# Side-chain changes in a helical minibinder against a Chloroflexi tail protein

The target was the tail protein of Chloroflexi bacterium RBG_13_51_18, or possibly one domain of it: MKDVGMVRHIVPLLGPIQKTATFSTKGCKLSKFMSAMFLVLLGAMDTDSFVMTVQASADVNLGTPTALAFSYRLTAAAGTDTLGDLTAVAASGLTLAHATFDNKAVIVEVDGAELTDAKPYVGLTFTDPGNADAVIGVVALLKPRYPQATNDGALT

The starting design was an 84-residue minibinder: HDREEEREMMMEILQAMIVLNEQMMEVLDERIKKVARRLKKAKGKGGGKKRIKALKAREKRLKKQRKAAEKMKKQAEAALKKLQ

This is the structural model for those sequences.
Amino acid sequence: MKDVGMVRHIVPLLGPIQKTATFSTKGCKLSKFMSAMFLVLLGAMDTDSFVMTVQASADVNLGTPTALAFSYRLTAAAGTDTLGDLTAVAASGLTLAHATFDNKAVIVEVDGAELTDAKPYVGLTFTDPGNADAVIGVVALLKPRYPQATNDGALT
Amino acid sequence: HDREEEREMMMEILQAMIVLNEQMMEVLDERIKKVARRLKKAKGKGGGKKRIKALKAREKRLKKQRKAAEKMKKQAEAALKKLQ
């Protein structure tokens, strides 16, 4: 099994906890990783919704963030063995309407190439549009970068 | 990019789904107990109809959420076993 470097690192970002206001996860530094997947487990948001954005930042707490476009897959409990179609989302974010997203999992995919050296941390921000009262959990799965080989100048 | 890499990615997702849903059920169990106590107290004091209705609705949504987490965990476990 020589390519074990492809095993993703599992990083808990937010254990399931009740959220009633705008919040962000911690950021994952993608300097050593090719990509991040965020597994977002959504409870019930009552009659409201969150808007979920992907934010890049210079710091782990996502200060002074820059929103990124991203892609996601929605998984129902019945579809956990088959990933849904990949759907593109603009930087303004994905509205997690309660009628569609309550009690679902969302898989967010972010390519590390979309981050700059100045803002290597990536995480999620959830905007609370009112009295939303949801239990939300987030885990990141980070794909390691392979070492770059210098083939033509190996002597150097 | 090969099928073994895709299989490994799916296994990683399923493992994370199992753990996260287990944690979700633990949190929901505690919250259901709290809402049930508040509902019983509100009924005992002759609480307002609006408050009782709100507490019943919240209890129902939490129980549904817990059931969905349990189902998602079981399906992820079955899918993971199939891939192993």

The site was a largely hydrophobic face of the target's strands, including Met37, Leu39, Leu41, Ile107, Val135 and Val139, bordered by loops carrying Arg8, Pro16, Ala44, Asp46 and Asp133. The binder's first helix lay across it, presenting Met9, Ile13, Met17, Leu20 and Met24. Its second helix ran past the target's Ala44 and Asn103.

All structures and binding effects described here were computed, and none should be taken as an experimental finding. Each round mutated the running best and was compared with it.

Round 1. For Leu20 to Phe, the predicted change in binding was a decrease. In the first helix, Leu20 had rested against the target's Pro16, Leu39, Leu41, Gly137 and Val139. Phe20 could not be placed with confidence, so its contacts were uncertain. A rigid ring may have been too bulky for the hollow, and the leucine stayed.

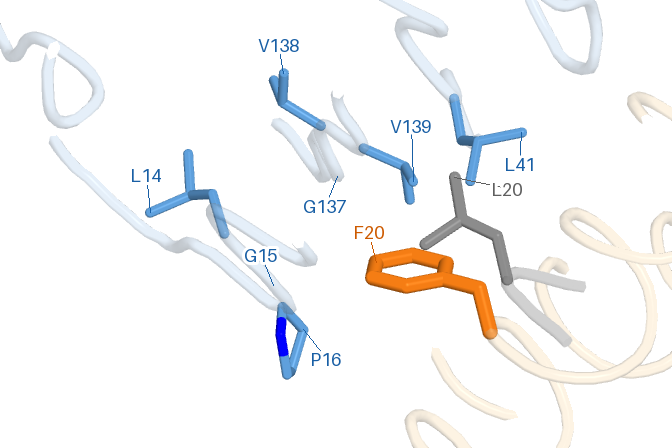
Leu20 to Phe near the target's Pro16, Leu41 and Val139, with the old side chain in gray, the new one in orange and target residues in blue. These views use one predicted model apiece and draw its polar contacts as dashes; the description keeps to bonds found in a majority of the models.

Round 2. Met72 to Glu was a probable impairment in the model. From the second helix, methionine had reached the target's Leu41 and Lys104, whereas glutamate only grazed Asn103. A carboxylate is a poor partner for leucine, and the lost hydrophobic contact was the likely cost. Met72 was retained.

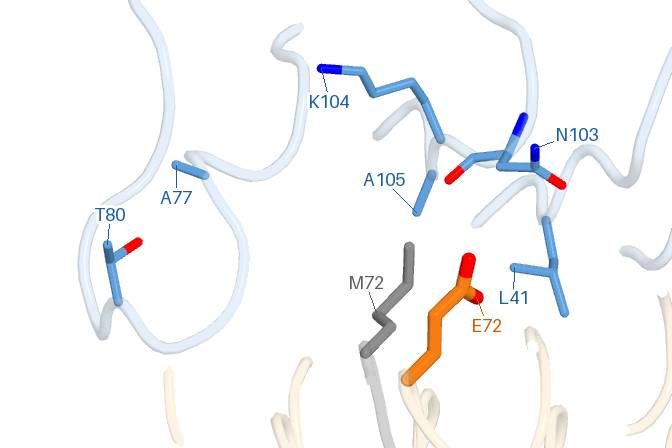
Met72 to Glu, with the target's Leu41, Asn103 and Lys104.

Round 3. Glu12 to Gln appeared to improve predicted binding greatly, and the variant became the running best. Glu12, early in the first helix, had leaned on the target's Arg8, forming a salt bridge with it and a hydrogen bond to its backbone. Glutamine gave up the salt bridge, kept the packing and hydrogen bond, and added contact with Val7. Stripping water from a charged group is costly, so a neutral amide of the same length may have made that hydrogen bond more cheaply.

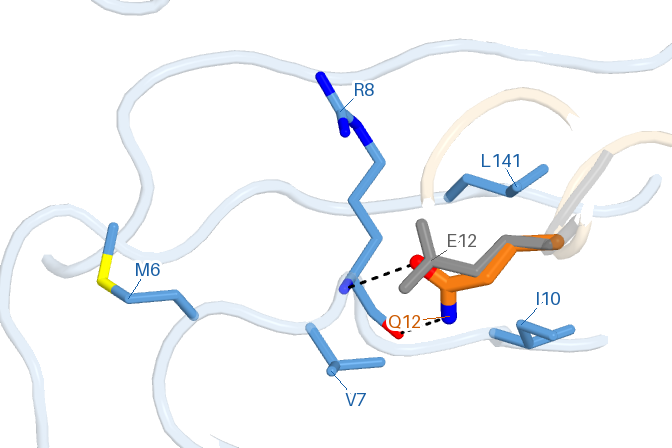
Glu12 to Gln, with the target's Val7, Arg8 and Ile10.

Round 4. With Leu20 to Ile and Asn21 to Met together, computed binding fell sharply, and the pair was dropped. Ile20 held the target's Leu41 and Val139 but let go of Pro16, Leu39 and Gly137. Met21 sat against Leu41, as asparagine had. The binder's Ile13 picked up Leu39, but in the second helix Ala68 lost Asn103 and Met72 lost Leu41 and Lys104. Isoleucine's branching near the backbone, the longer side chain at 21, or both could have disturbed the fit.

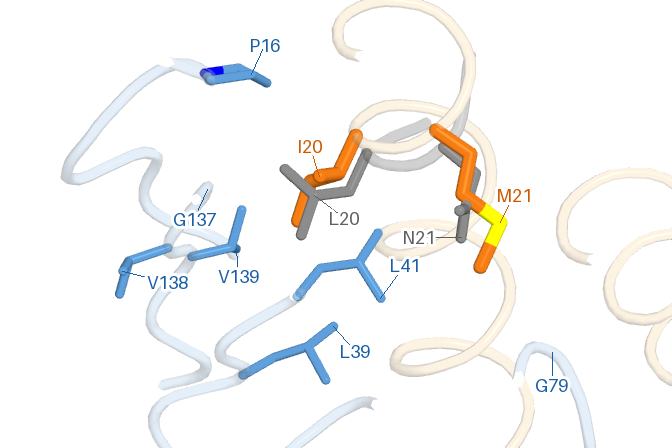
Leu20 to Ile and Asn21 to Met, with the target's Pro16, Leu39, Leu41 and Val139.

Round 5. Leu20 to Met probably weakened the modelled interaction and was not kept. Methionine preserved most of leucine's contacts but exchanged the target's Pro16 for Val138. Losing the proline, or having to order a more flexible side chain, might have cost something, though the contacts gave no clear explanation.

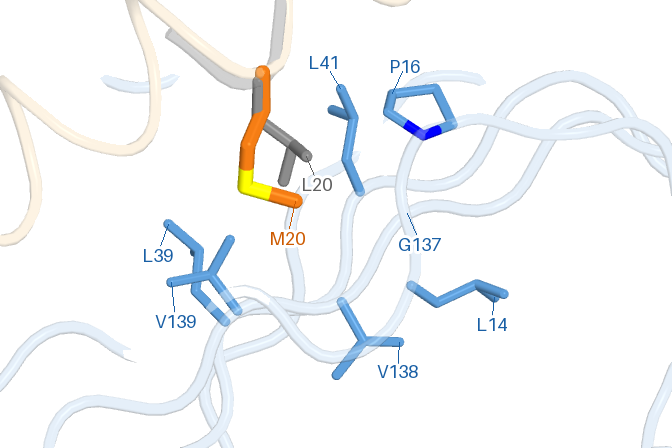
Leu20 to Met, with the target's Pro16, Leu39, Val138 and Val139.

Round 6. Ala76 to Val appeared to impair predicted binding, so the alanine remained. Neither residue made steady contact with the target from this position late in the second helix. The binder's nearby Ala79 lost its contact with the target's Asp81, which suggested an indirect effect, perhaps because valine suits a helix less well than alanine.

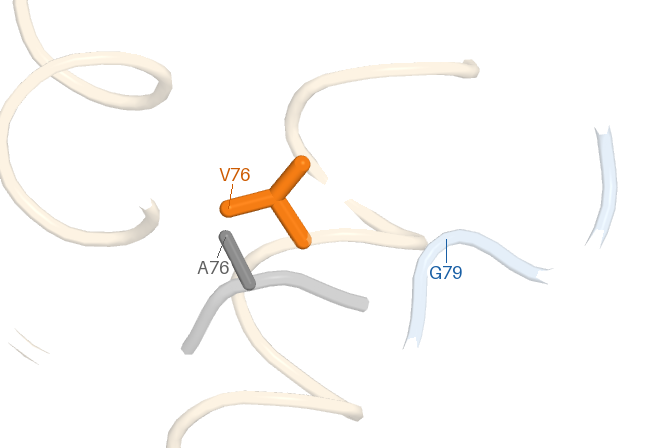
Ala76 to Val, with the target's Gly79.

Round 7. For Ala16 to Leu, the prediction was an increase in binding, and the mutation was carried forward. From the middle of the first helix, alanine had scarcely reached the target's Leu39, Val139 and Leu141. Leucine settled against these and Ile10 as well. The binder's Met17 gained Ala105, while Leu20 lost Gly137. The larger side chain seemed to fill a hydrophobic space that the methyl group had left empty.

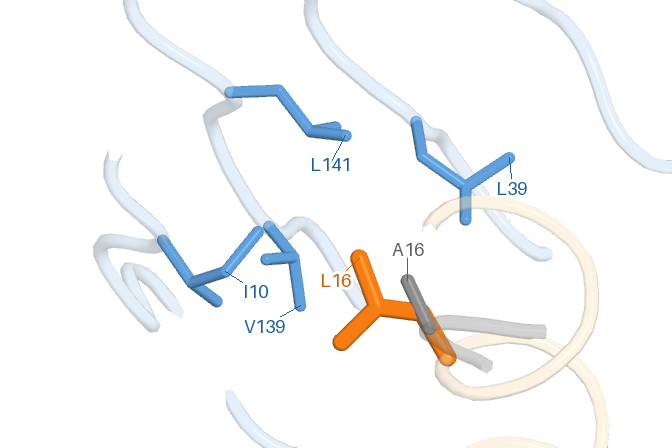
Ala16 to Leu, with the target's Ile10, Leu39, Val139 and Leu141.

Round 8. Gln75 to Asp was a probable wash for modelled binding, and the running best stood. Both side chains lay against the target's Ala78 from the second helix. That contact apparently depended little on their length or charge.

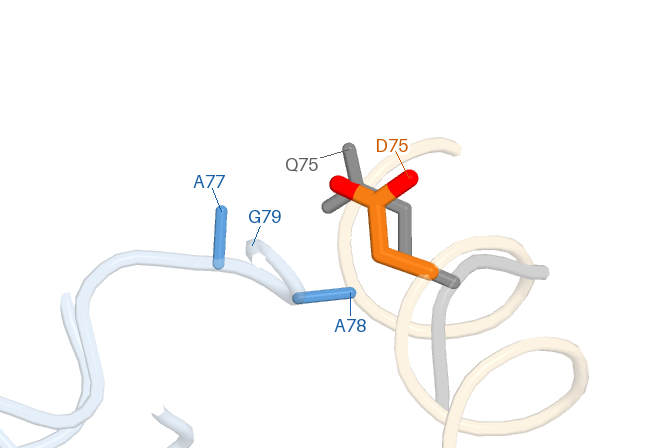
Gln75 to Asp, with the target's Ala77, Ala78 and Gly79.

Round 9. Gln12 to Asp appeared to reduce computed binding and was set aside. Aspartate lost both the packing on the target's Arg8 and the hydrogen bond to its backbone, and merely brushed Leu141. Taken with round 3, this suggested that the position needed glutamine's reach and did better without a negative charge, even beside an arginine.

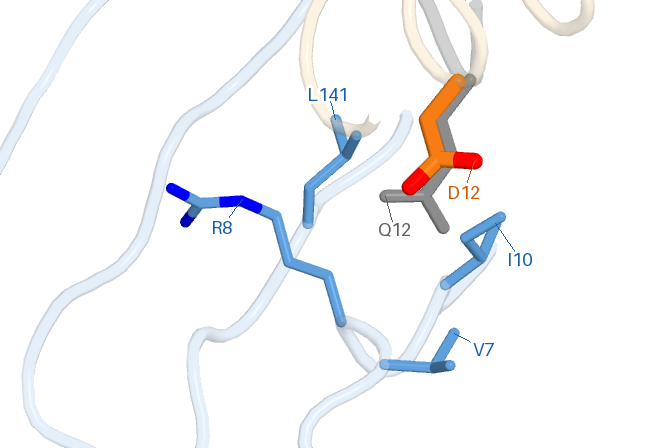
Gln12 to Asp, with the target's Arg8 and Leu141.

Round 10. Leu28 to Tyr with Leu62 to Lys left predicted binding about unchanged, and neither was adopted. In the first helix, Tyr28 lay against the target's Val135, which leucine had hardly met. In the second, Lys62 formed a salt bridge with Asp46 where there had been no steady contact. Elsewhere, the binder's Ile13 gained Leu39, Met24 gained Gly43, and Arg31 traded a salt bridge with Asp133 for a hydrogen bond to Gln18. However, Gln65 lost its hydrogen bond to the Ala44 backbone and Ala79 lost Asp81. The gains and losses may simply have cancelled.

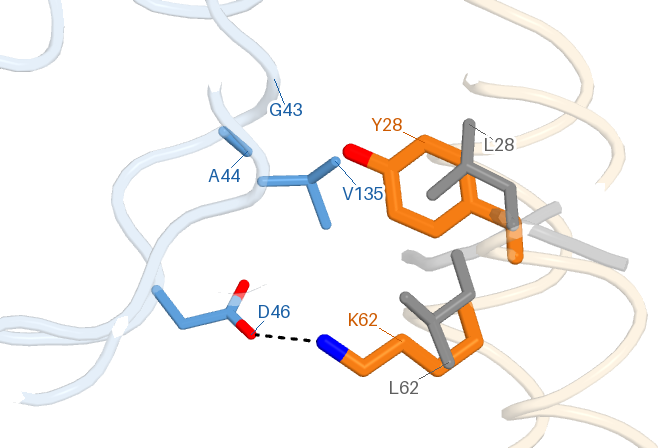
Leu28 to Tyr and Leu62 to Lys, with the target's Ala44, Asp46 and Val135.

Round 11. Lys34 to Arg with Gln65 to Ala was a probable improvement in the model, and both entered the running best. Position 34, in the first helix, had no steady target contact before or after. In the second helix, Ala65 still touched the target's Ala44 but lacked glutamine's hydrogen bond to its backbone. The binder's Arg61 now packed against Ala44 and Asp46, Arg31 exchanged Asp133 for Gln18, and Val27 lost Val135. A smaller residue at 65 may have let the helix settle against this loop, but neither mutation was tested alone.

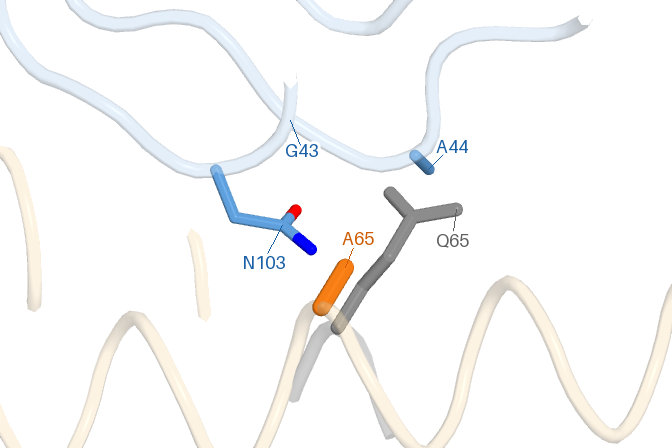
Gln65 to Ala, with the target's Gly43, Ala44 and Asn103.

Round 12. Met25 to Ile with Leu28 to Tyr appeared to impair modelled binding, and the pair was discarded. Position 25 made no steady target contact either way. Tyr28 improved on leucine's glancing contacts, lying against the target's Val135 and hydrogen bonding to the Ala44 backbone. The binder's Met24 gained Gly43 and Val27 regained Val135, but Arg61 and Ala65 both came off Ala44. Tyrosine may have competed with the second helix for that loop, although isoleucine could also have unsettled the first helix.

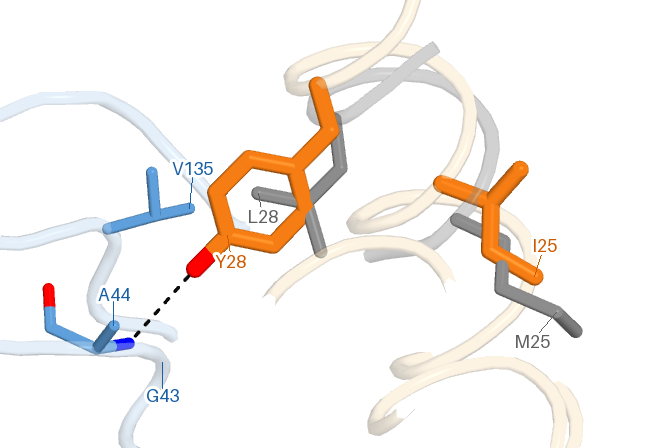
Leu28 to Tyr and Met25 to Ile, with the target's Gly43, Ala44 and Val135.

Round 13. For Glu8 to Gln, the predicted change in binding was essentially none, and Glu8 stayed. Near the start of the first helix, glutamate had packed and formed a salt bridge with the target's Lys2. Glutamine touched Met6 instead. This peripheral ion pair seemed replaceable.

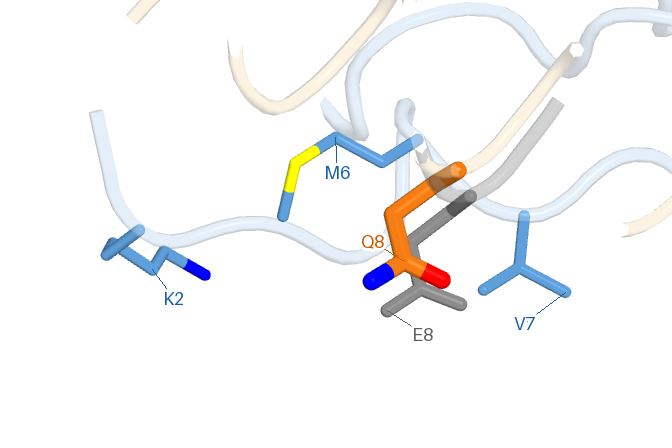
Glu8 to Gln, with the target's Lys2, Met6 and Val7.

Round 14. Leu20 to Met, now in the updated running best, was a probable wash in the model and was not taken up. Methionine again left the target's Pro16, reaching Gly137 and Val138 while holding Leu39, Leu41 and Val139. The binder's Met24 also gained Gly43. Met20 had the same partners as in round 5, so its different outcome presumably reflected the surrounding mutations, perhaps Leu16 one turn away.

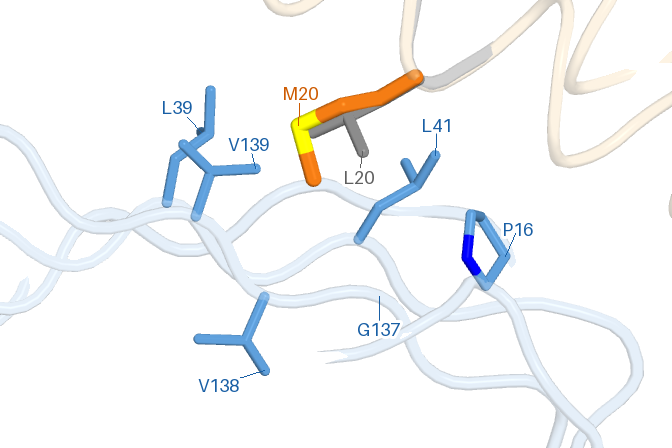
Leu20 to Met, with the target's Pro16, Gly137, Val138 and Val139.

Round 15. Met9 to Leu appeared to have no real effect on predicted binding, and the running best was unchanged. Both residues lay against the target's Arg8 and Met37, so either hydrophobic side chain seemed adequate. A distant new salt bridge, from the binder's Arg58 to Asp133, brought no evident benefit.

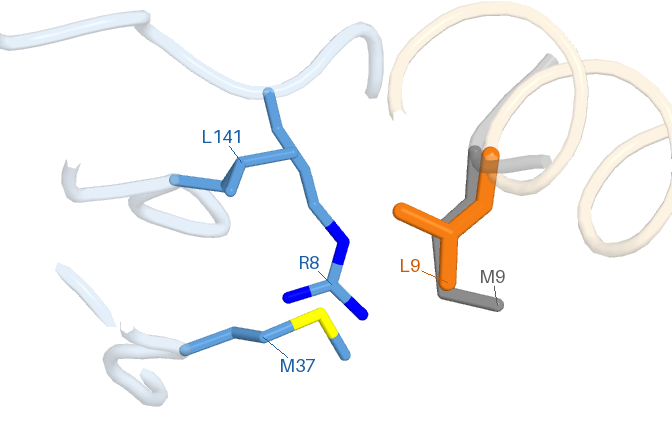
Met9 to Leu, with the target's Arg8, Met37 and Leu141.

Round 16. His1 to Phe with Asn21 to Lys produced a large decrease in predicted binding, and neither was kept. The binder's first residue had no steady target contact in either form. Lys21 still met the target's Leu41, but Met17 lost Ala105, Leu20 lost Leu39, and Arg61 lost its packing on Ala44. A long, charged side chain beside the hydrophobic center was the likelier cause, though the pairing left that unproven.

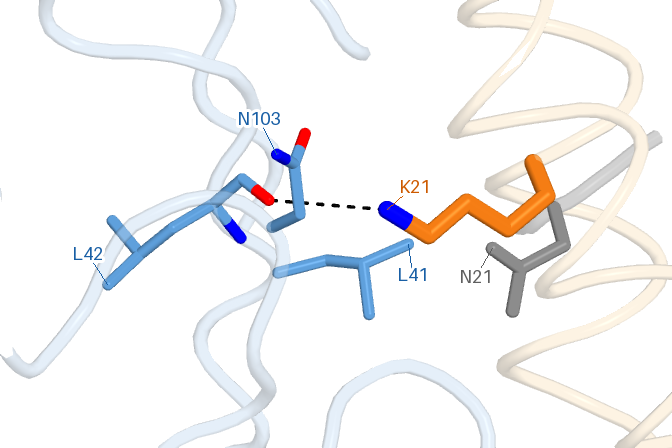
Asn21 to Lys, with the target's Leu41, Leu42 and Asn103.

Round 17. Met24 to Arg with Arg31 to Glu was a probable severe impairment in the model, and both were rejected. In the first helix, Arg24 kept the target's Leu41 and Val135 and hydrogen bonded to Asn103, but lost Pro16. Glu31 barely reached Gln18, to which arginine had hydrogen bonded. The binder's Arg61 and Ala65 left Ala44, Arg58 replaced Arg61 at Asp133, and Gln75 engaged Ala78. Putting a charge among hydrophobic residues was a plausible cost, but it could not be separated from the charge reversal at 31.

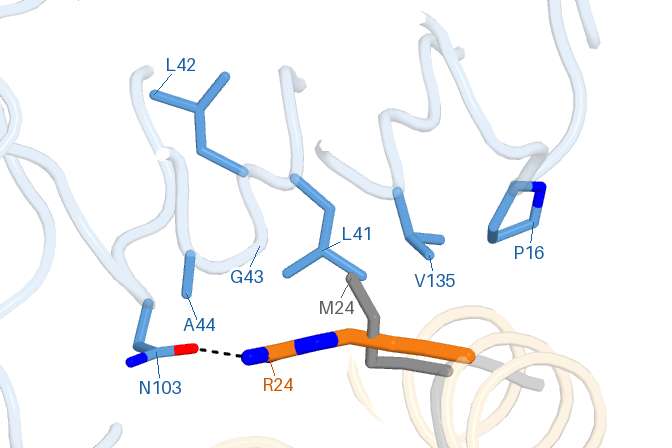
Met24 to Arg, with the target's Pro16, Leu41, Asn103 and Val135.

Round 18. Glu8 to Leu with Asn21 to Asp appeared to impair computed binding greatly, and the running best stood. Leu8 lost the target's Lys2, and Asp21 only skimmed Leu41. The binder's Arg61 and Ala65 again left Ala44, although Ile13 gained Leu39, Met24 gained Gly43, and Arg58 paired with Asp133. Since losing the Lys2 salt bridge had been tolerated in round 13, suspicion fell mainly on the carboxylate placed beside Leu41.

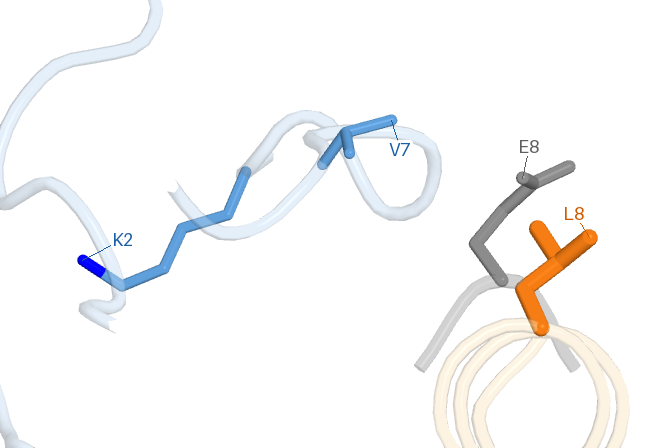
Glu8 to Leu, with the target's Lys2 and Val7.

The best design overall came from round 11 and carried Glu12 to Gln, Ala16 to Leu, Lys34 to Arg and Gln65 to Ala. It was predicted to bind far better than the start, with a confidently modelled interface. Its sequence was: HDREEEREMMMQILQLMIVLNEQMMEVLDERIKRVARRLKKAKGKGGGKKRIKALKAREKRLKKARKAAEKMKKQAEAALKKLQ

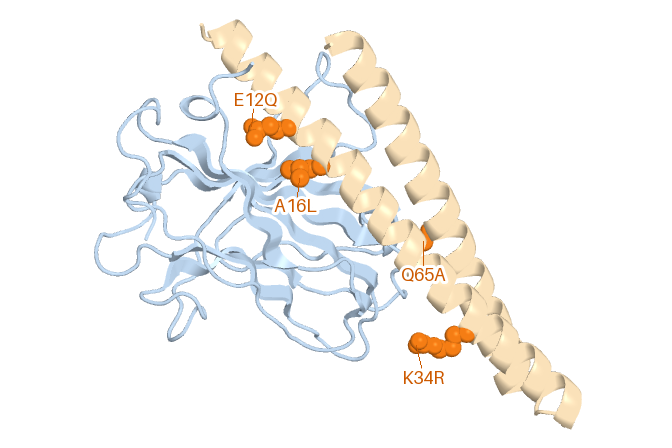
The final complex, with the target in pale blue, the binder in pale orange and the side chains that differ from the start as orange spheres.

The predictions favored a continuous hydrophobic stripe along the binder's first helix. Met9 (or leucine) and Ile13 covered the target's Met37, Leu16 reached Ile10, Val139 and Leu141, and Met17, Leu20 and Met24 spread over Leu39, Leu41 and Pro16. Leucine was the safest choice at 20, with methionine matching it in only one background. At the rim, the clearest preference was for neutral Gln12, long enough to hydrogen bond to the target's Arg8 backbone. On the second helix, they favored hydrophobic Met72 against Leu41, and Arg61 with a small Ala65 against Ala44, although Ala65 was only tested alongside Arg34. Binder positions 8 and 75 tolerated the polar substitutions tried singly.

The predictions argued against acids at binder positions 12 and 72, a phenyl ring at 20 and valine at 76. Small, neutral Asn21 and hydrophobic Met24 were best left alone, since every variant that changed them fared far worse, though always with a second mutation present. Extra salt bridges and hydrogen bonds at the edges were no reliable gain, especially when the second helix lost its seat on the target's Ala44.